# A nanobody against a Bacillales ABM domain protein

The starting design was a nanobody that lay against an ABM domain-containing protein from Bacillales, its framework resting on a helix and its CDR3 reaching toward the strands.

Target: MKNEQYVMELVLFKLKEGTDKDSFHKAAAELSDALQTQLPGFKERQLLHTSDETQWTDIVYWSDMQMAVAAMEKLKSVPAFQTFASMIDSKDIHLLHLIPVNLET

Starting nanobody: QVQLQESGGGLVQPGGSLRLSCIASGRTSIVDIYGWFRQVPGKERTFVSGIDRETGSTYYVNSVKGRFTISRDRAKNTVYLQMNSLKPEDTAVYYCAALTALAPSDYWGQGTQVTVSS

This is the structural model for those sequences.
């Protein structure tokens, strides 16, 4: 691994009970497009779930911490984010902003 | 669901200092990051500084690093922005913000004017 500066934003959440998965996947895809085209510092996203689909993780890579934190505010005015977030159970949301460890000495 | 009350703005000469305060109340457990934003008339509100509610990690825009310090008194549920070495370009309305990862809204204070002028 090269010395690459980035911030990994990790959000753990559950969907609201009865959420239509096709609708959620569509909202998630529209949010990815908005991140790519509208959010400065966006690098990459992975949306994942446990095998039973009961726990979800959204991983977003940002160029730096300033961009990651500023994006939280900017996203509130993005319609795709509003739709995506409306499907998420507000209980037990966990956010981490993580810095890579350089394991080569 | 989160209420923010700001204070500490004012008029100061270049090179001067101000300390902004923001008292948070209500359902504060939903807040991920407390932050300060600023807005110049006719422009978008922009990020200045933030502090992670759980870890205390701090964040700054490059133009204020080394001059501004964000801190938090957990007992008073109050967030501070110490602004040193103020420049005319720091003139703006400063807003306290409670940022959320996946809630539909962030929460905002009323704004406090900071004016840096000789």
């Amino acid at each position: 691994m090269k010395n690459e500066q980035y911030v990994m934003e990790l959000v753990l959440f559950k969907l609201k009970e009865g959420t239509d998965k096709d609708s959620f996947h569509k909202a998630a895809a529209e949010l990815s497009d908005a991140l790519q085209t509208q959010l400065p510092g966006f690098k990459e996203r992975q949306l994942l779930h446990t095998s039973d689909e009961t726990q979800w993780t959204d991983i977003v890579y940002w160029s730096d911490m300033q961009m990651a934190v500023a994006a939280m505010e900017k996203l509130k005015s993005v319609p795709a984010f509003q739709t995506f977030a409306s499907m998420i159970d507000s209980k037990d949301i966990h956010l981490l902003h993580l810095i890579p460890v350089n394991l080569e000495t | 669901q989160v209420q923010l009350q700001e204070s500490g703005g004012g008029l100061v000469q270049p090179g001067g200092s101000l300390r902004l305060s923001c008292i948070a109340s209500g359902r504060t457990s939903i807040v991920d990051i407390y932050g300060w934003f600023r807005q110049v008339p006719g422009k978008e509100r922009t990020f200045v500084s933030g502090i992670d509610r759980e870890t205390g990690s701090t964040y700054y825009v490059n133009s204020v690093k080394g001059r501004f310090t964000i801190s938090r008194d957990r007992a008073k549920n109050t967030v501070y922005l110490q602004m040193n070495s103020l420049k005319p370009e720091d003139t703006a309305v400063y807003y306290c913000a409670a940022l959320t990862a996946l809630a539909p809204s962030d929460y905002w204070g009323q704004g406090t004017q900071v004016t840096v002028s000789s």

All structures and binding effects here were computed, and none was measured. Numbering runs sequentially along each chain, without an antibody scheme.

The binder's Leu102 sat in a hydrophobic pocket formed by target Val11, Phe13, Phe81, Ile88 and Ile93, with Ala101 beside it against target Val11 and Leu95. Binder Phe37, Phe47, Tyr59 and Trp108 covered the target helix from Met65 to Glu73. Each variant was built on, and compared with, the best design so far, called the incumbent.

## Leucine 99 to tyrosine, threonine 100 to valine, alanine 101 to phenylalanine, leucine 102 to serine

With these four CDR3 mutations, the binder was predicted to hold the target far less firmly. No reliable pose emerged. The original residues had met target Met72, Lys76 and the pocket. Losing the pocket's leucine while adding rings nearby plausibly spoiled the fit, though no mutation was isolated.

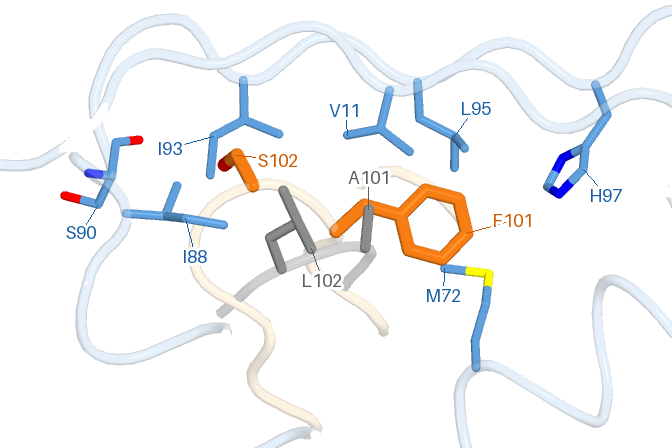
Alanine 101 to phenylalanine and leucine 102 to serine are overlaid on the earlier pose near target Val11, Ile88 and Leu95, with old side chains gray, new ones orange and target residues blue. Each close-up shows one of several predicted models, with close polar atoms joined by dashes; the text follows the consensus of the predictions, so the two can differ.

## Aspartate 106 to asparagine

This CDR3 mutation came out as probably tighter than the incumbent in the prediction. The aspartate had formed a salt bridge with target Lys76. Asparagine still lay against that lysine and hydrogen-bonded to target Glu73 and the Met72 backbone. An amide can donate bonds where a carboxylate cannot, and it may also have relieved repulsion from Glu73. The variant became the incumbent.

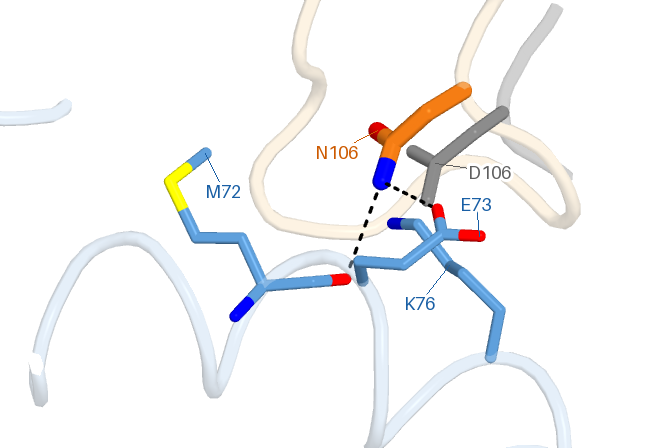
Aspartate 106 to asparagine is shown with target Met72, Glu73 and Lys76.

## Alanine 103 to glutamine

Glutamine at this CDR3 position left predicted binding neither tighter nor looser. The backbone bond to target Lys76 persisted, and the side chain added one to the backbone of target Ser90. Binder Phe37 and Tyr59 lost some packing, perhaps offsetting that gain. The incumbent stayed.

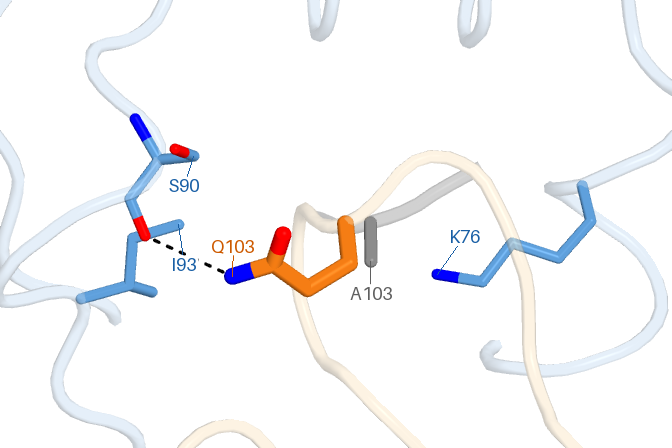
Alanine 103 to glutamine is shown with target Lys76, Ser90 and Ile93.

## Asparagine 106 to proline

With proline here, the modelled binder held the target far less firmly and had no dependable pose. Proline cannot donate asparagine's bonds to target Met72 and Glu73, and its ring may have distorted CDR3. Asn106 was retained.

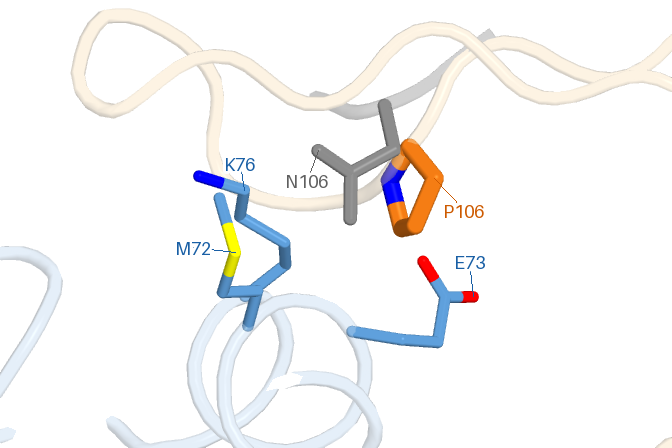
Asparagine 106 to proline is overlaid on the earlier pose beside target Met72, Glu73 and Lys76.

## Aspartate 32 to asparagine, aspartate 52 to serine, alanine 103 to glutamine, serine 105 to leucine

This combination was predicted to be tighter than the incumbent. In CDR1, Asn32 kept the aspartate's contact with target Leu95 and added a bond to the Ile93 backbone. In CDR3, Gln103 settled against target Ser90 and Ile93, while position 105 still only grazed Lys76. CDR2 position 52 lost its faint contact with target Leu95.

Removing acidic groups near hydrophobic Leu95 may have helped. Glutamine alone had been neutral, and the other mutations were not separated. All four were carried forward.

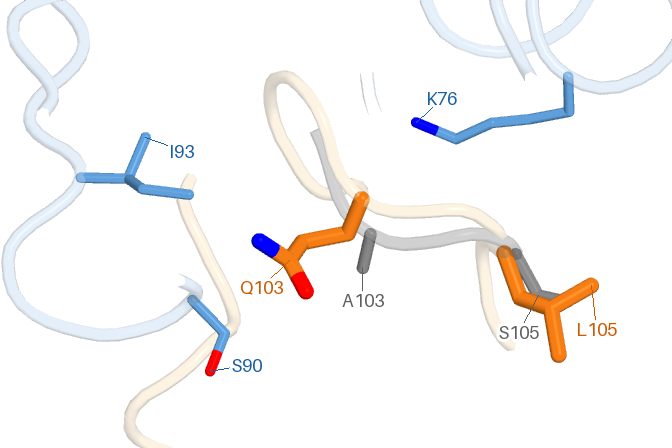
Alanine 103 to glutamine and serine 105 to leucine are shown with target Lys76, Ser90 and Ile93.

## Glutamine 103 to serine

Serine left the computed affinity about where it was. It gave up glutamine's packing on target Ser90 and Ile93 but kept the backbone bond to Lys76, suggesting that the main chain mattered more here. Gln103 stayed.

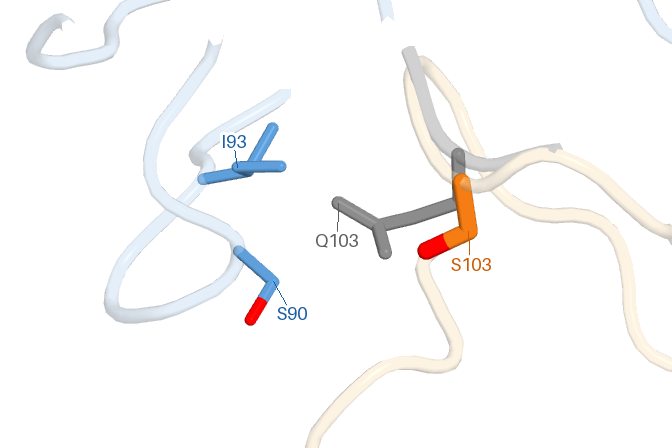
Glutamine 103 to serine is shown with target Ser90 and Ile93.

## Threonine 100 to isoleucine, glutamine 103 to leucine, proline 104 to alanine, leucine 105 to tyrosine

With these CDR3 mutations, the binder was expected to hold the target less firmly. Ile100 lost threonine's side-chain bond to target Lys76, and Leu103 no longer reached target Ile93. Positions 104 and 105 remained peripheral. The missing hydroxyl or a more flexible loop could explain the decline, and the set was dropped.

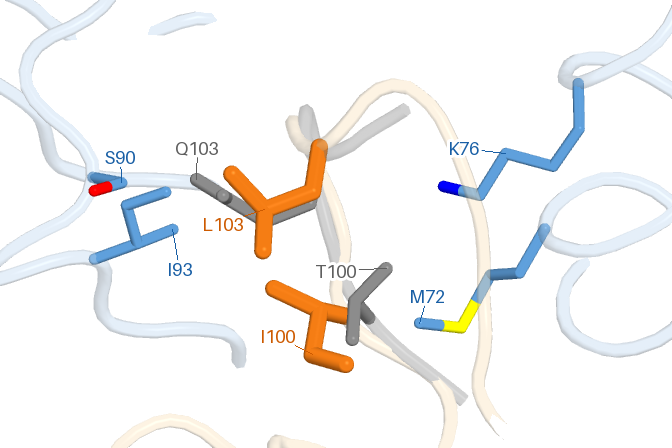
Threonine 100 to isoleucine and glutamine 103 to leucine are shown with target Met72, Lys76, Ser90 and Ile93.

## Glutamine 103 to leucine

On its own, this mutation was probably indistinguishable from the incumbent in predicted binding. Leucine reproduced glutamine's contacts with target Lys76, Ser90 and Ile93, which pointed to the other mutations as the previous variant's problem. It was not adopted.

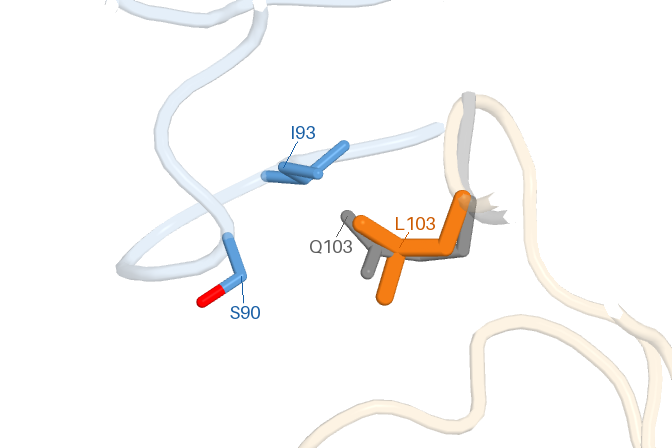
Glutamine 103 to leucine is shown with target Ser90 and Ile93.

## Serine 52 to asparagine, leucine 102 to tyrosine

This pair likely made a tighter binder, by the prediction. Where serine had made no stable contact, Asn52 bonded to the backbone of target Leu95. Tyr102 kept leucine's packing on target Val11, Phe13, Phe84 and Ile88 and added a hydrogen bond to Asp58. A hydroxyl-tipped ring seems suited to a greasy pocket containing an acid, although either mutation could have supplied the gain. Both entered the incumbent.

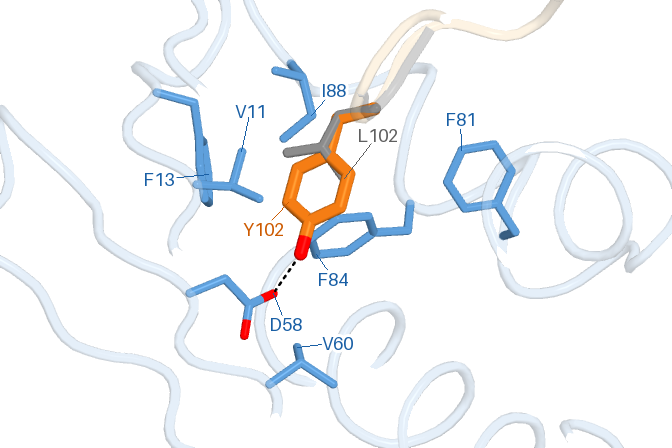
Leucine 102 to tyrosine is shown with target Val11, Phe13, Asp58, Phe84 and Ile88.

## Alanine 101 to asparagine, proline 104 to aspartate

With this pair, the binder was predicted to hold the target much less firmly. Position 101 left target Leu95 for Ile93 and Lys76, and position 104 switched its backbone bond from target Gln82 to Lys76. CDR1 contacts shifted too. Polar replacements apparently rearranged the loop, and neither was kept.

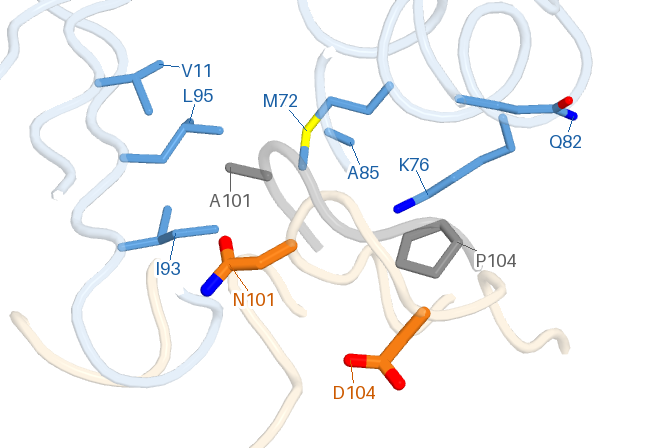
Alanine 101 to asparagine and proline 104 to aspartate are shown with target Lys76, Gln82, Ile93 and Leu95.

## Tyrosine 102 to histidine

Histidine came out as probably far looser than the incumbent, with no trustworthy pose computed. Shorter than tyrosine and more polar than leucine, it may have neither reached target Asp58 nor suited the hydrophobic walls. Tyr102 remained.

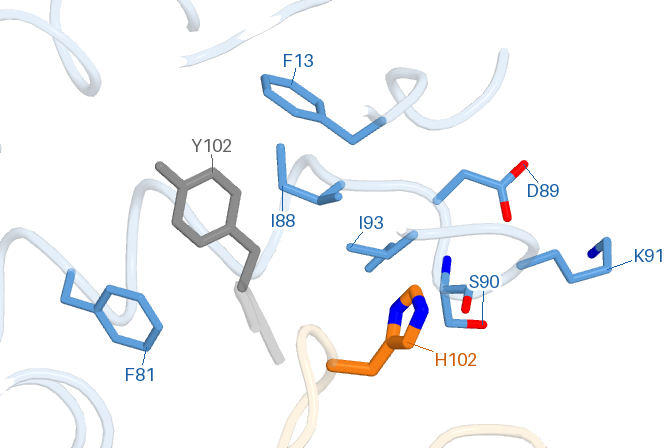
Tyrosine 102 to histidine is overlaid on the earlier pose near target Phe13, Phe81, Ile88 and Ile93.

## Asparagine 32 to valine

Valine made the modelled binder neither tighter nor looser. It kept the packing on target Leu95 and lost the bond to the Ile93 backbone, so that bond appeared dispensable. The incumbent was unchanged.

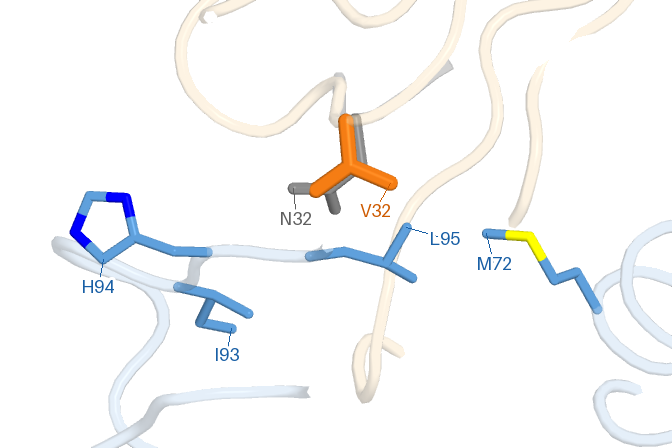
Asparagine 32 to valine is shown with target Ile93, His94 and Leu95.

## Glutamate 54 to phenylalanine, threonine 100 to phenylalanine

With both rings, the binder was expected to hold the target less firmly. CDR2 position 54 lost its hydrogen bond and packing with target His94, and position 100 kept only its backbone bond to target Lys76. The rings seemingly removed useful polar contacts without adding packing of their own. Both were discarded.

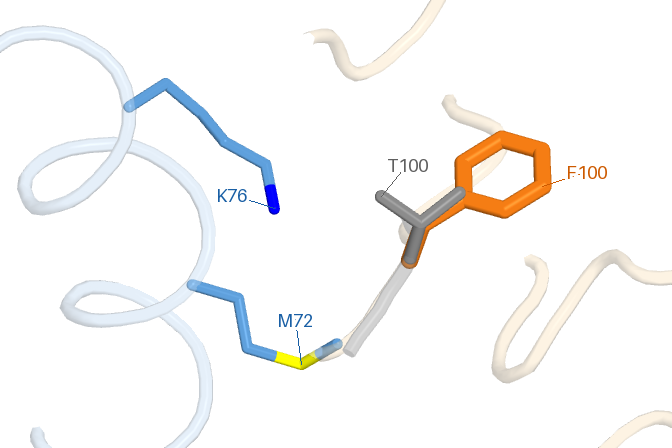
Threonine 100 to phenylalanine is shown with target Met72 and Lys76.

## Tyrosine 102 to leucine, asparagine 106 to aspartate

This double reversion was predicted to be far looser than the incumbent. No credible pose formed, and the original side chains could not donate the bonds to target Asp58, Met72 and Glu73. Both had been compatible with the starting pose, so their effect probably depended on the intervening mutations. The incumbent stood.

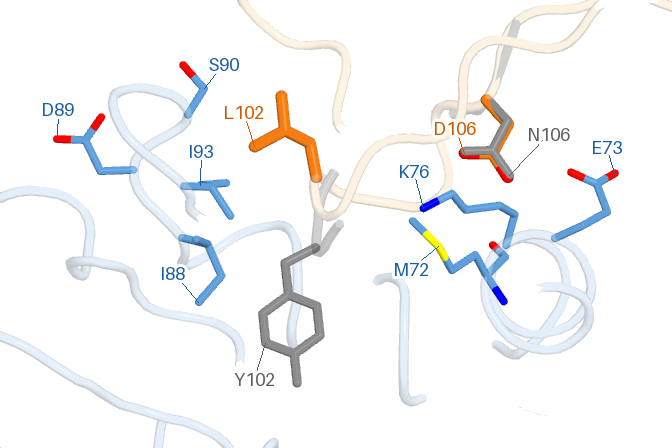
Tyrosine 102 to leucine and asparagine 106 to aspartate are overlaid on the earlier pose near target Met72, Glu73, Lys76 and Ile88.

## Asparagine 32 to serine, asparagine 106 to tyrosine

These mutations likely made a much looser binder, whose pose could not be modelled with confidence. Position 32 had tolerated losing its bond to target Ile93, so suspicion fell on a bulky ring replacing the amide beside target Met72 and Glu73. Neither was tested alone or retained.

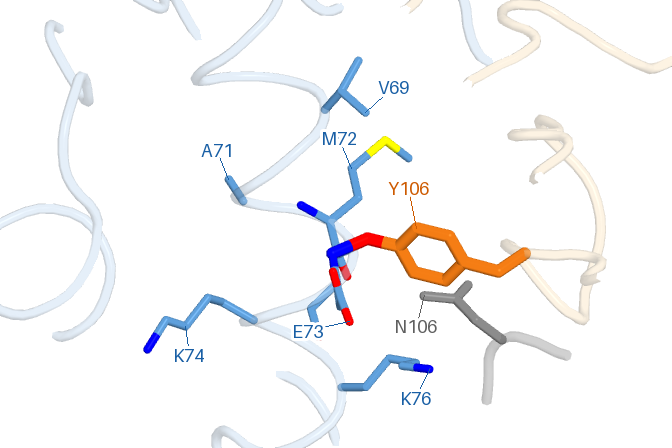
Asparagine 106 to tyrosine is shown with target Met72, Glu73 and Lys76.

## Alanine 101 to lysine

With lysine, the binder's predicted hold was far weaker. The long side chain kept alanine's contact with target Leu95, added Val11 and Met72, and formed a salt bridge with Glu9. Binder Gln103 and Arg27, however, lost target Ser90. Burying a charge and displacing neighbours probably cost more than the new contacts returned. Ala101 stayed.

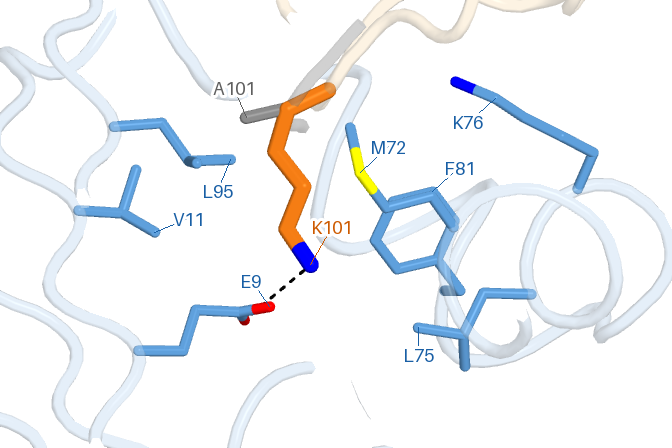
Alanine 101 to lysine is shown with target Glu9, Val11, Met72 and Leu95.

## Arginine 27 to serine, tyrosine 102 to tryptophan

This pair was computed to be about level with the incumbent. Trp102 preserved the bond to target Asp58 and extended the packing to Val60, Leu75 and Phe81, while CDR1 position 27 lost its bond to target Ser90. The effects may have cancelled, or both may have been small. Neither mutation was adopted.

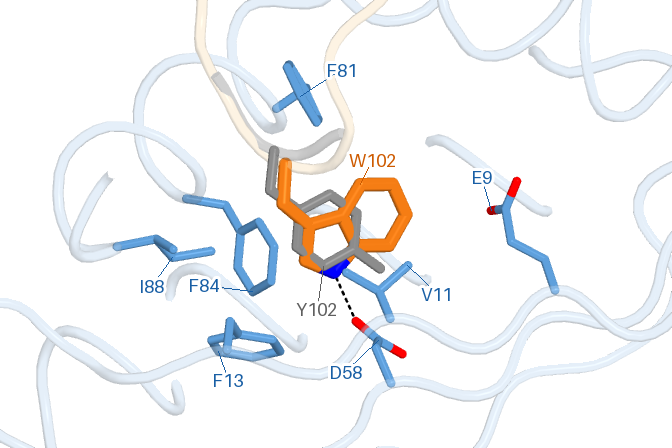
Tyrosine 102 to tryptophan is shown with target Val11, Phe13, Asp58, Phe81 and Phe84.

## Glutamine 103 to leucine, proline 104 to alanine

Together these likely made a far looser binder in the model. Position 103 lost its backbone bond to target Lys76 and moved toward Ala85, and position 104 traded its bond to target Gln82 for packing on Lys76 and Phe81. Leucine had been neutral in an earlier background, which suggested that the proline had braced the loop. The pair was dropped.

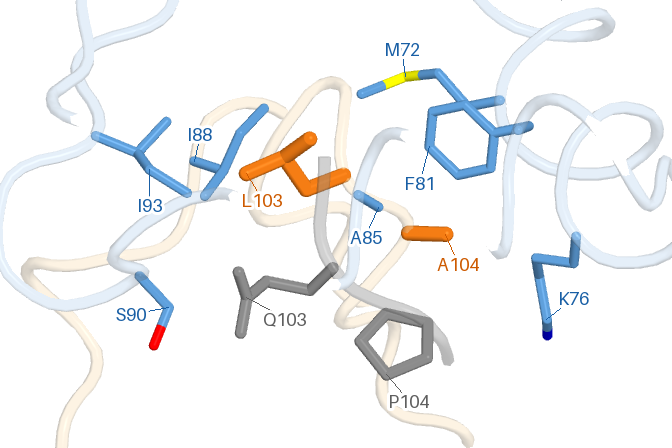
Glutamine 103 to leucine and proline 104 to alanine are shown with target Lys76, Phe81, Ala85 and Ile93.

## Alanine 101 to methionine, glutamine 103 to tryptophan

With these mutations, the binder was predicted to hold the target far less firmly, and its placement became uncertain. The replaced residues had rested on target Leu95, Ser90 and Ile93. Added bulk on both sides of binder Tyr102 may have kept it from seating. Neither was kept.

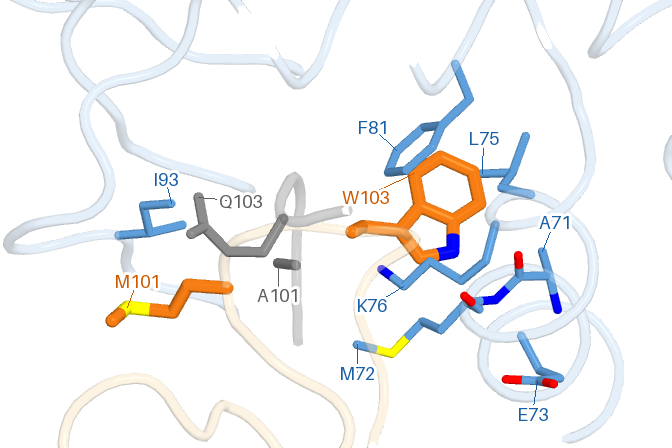
Alanine 101 to methionine and glutamine 103 to tryptophan are overlaid on the earlier pose near target Met72, Lys76, Phe81 and Ile93.

## The resulting design

The best design was the incumbent established by serine 52 to asparagine and leucine 102 to tyrosine. It differed from the start at Asn32, Asn52, Tyr102, Gln103, Leu105 and Asn106, and was predicted to bind far better, with a confidently modelled interface.

Final nanobody: QVQLQESGGGLVQPGGSLRLSCIASGRTSIVNIYGWFRQVPGKERTFVSGINRETGSTYYVNSVKGRFTISRDRAKNTVYLQMNSLKPEDTAVYYCAALTAYQPLNYWGQGTQVTVSS

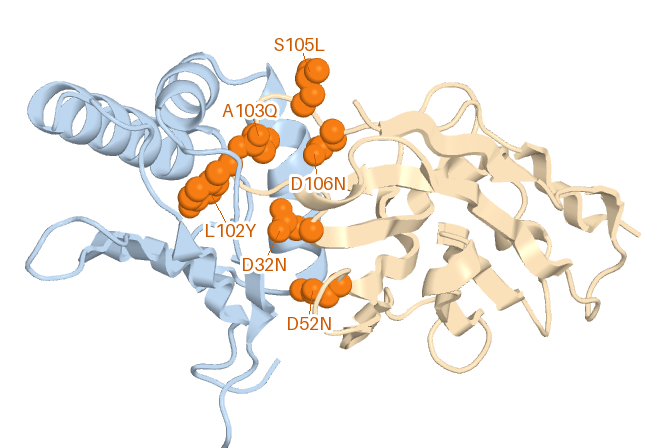
The final complex shows the target in pale blue, the binder in pale orange and the side chains that differ from the start as orange spheres.

## What the target wanted

The predictions favored a large aromatic donor at binder position 102, tyrosine or possibly tryptophan, filling the target's Val11, Phe13, Phe84 and Ile88 pocket and bonding to Asp58. They also favored a neutral amide at 106 against target Met72 and Glu73, and a small alanine at 101.

Evidence from combined mutations supported binder Pro104 for loop shape, Thr100 for target Lys76, Glu54 for target His94 and Asn52 for the target's Leu95 backbone. Binder position 32 accepted asparagine or valine, and 103 accepted alanine, serine, glutamine or leucine in the backgrounds tried.

The predictions argued against histidine at 102, proline at 106 and lysine at 101. Less directly, they also disfavored other large or polar residues at 101, serine at 102, aspartate or tyrosine at 106, and replacing Pro104. Extra contacts offered no predicted benefit when they came with a displaced CDR3.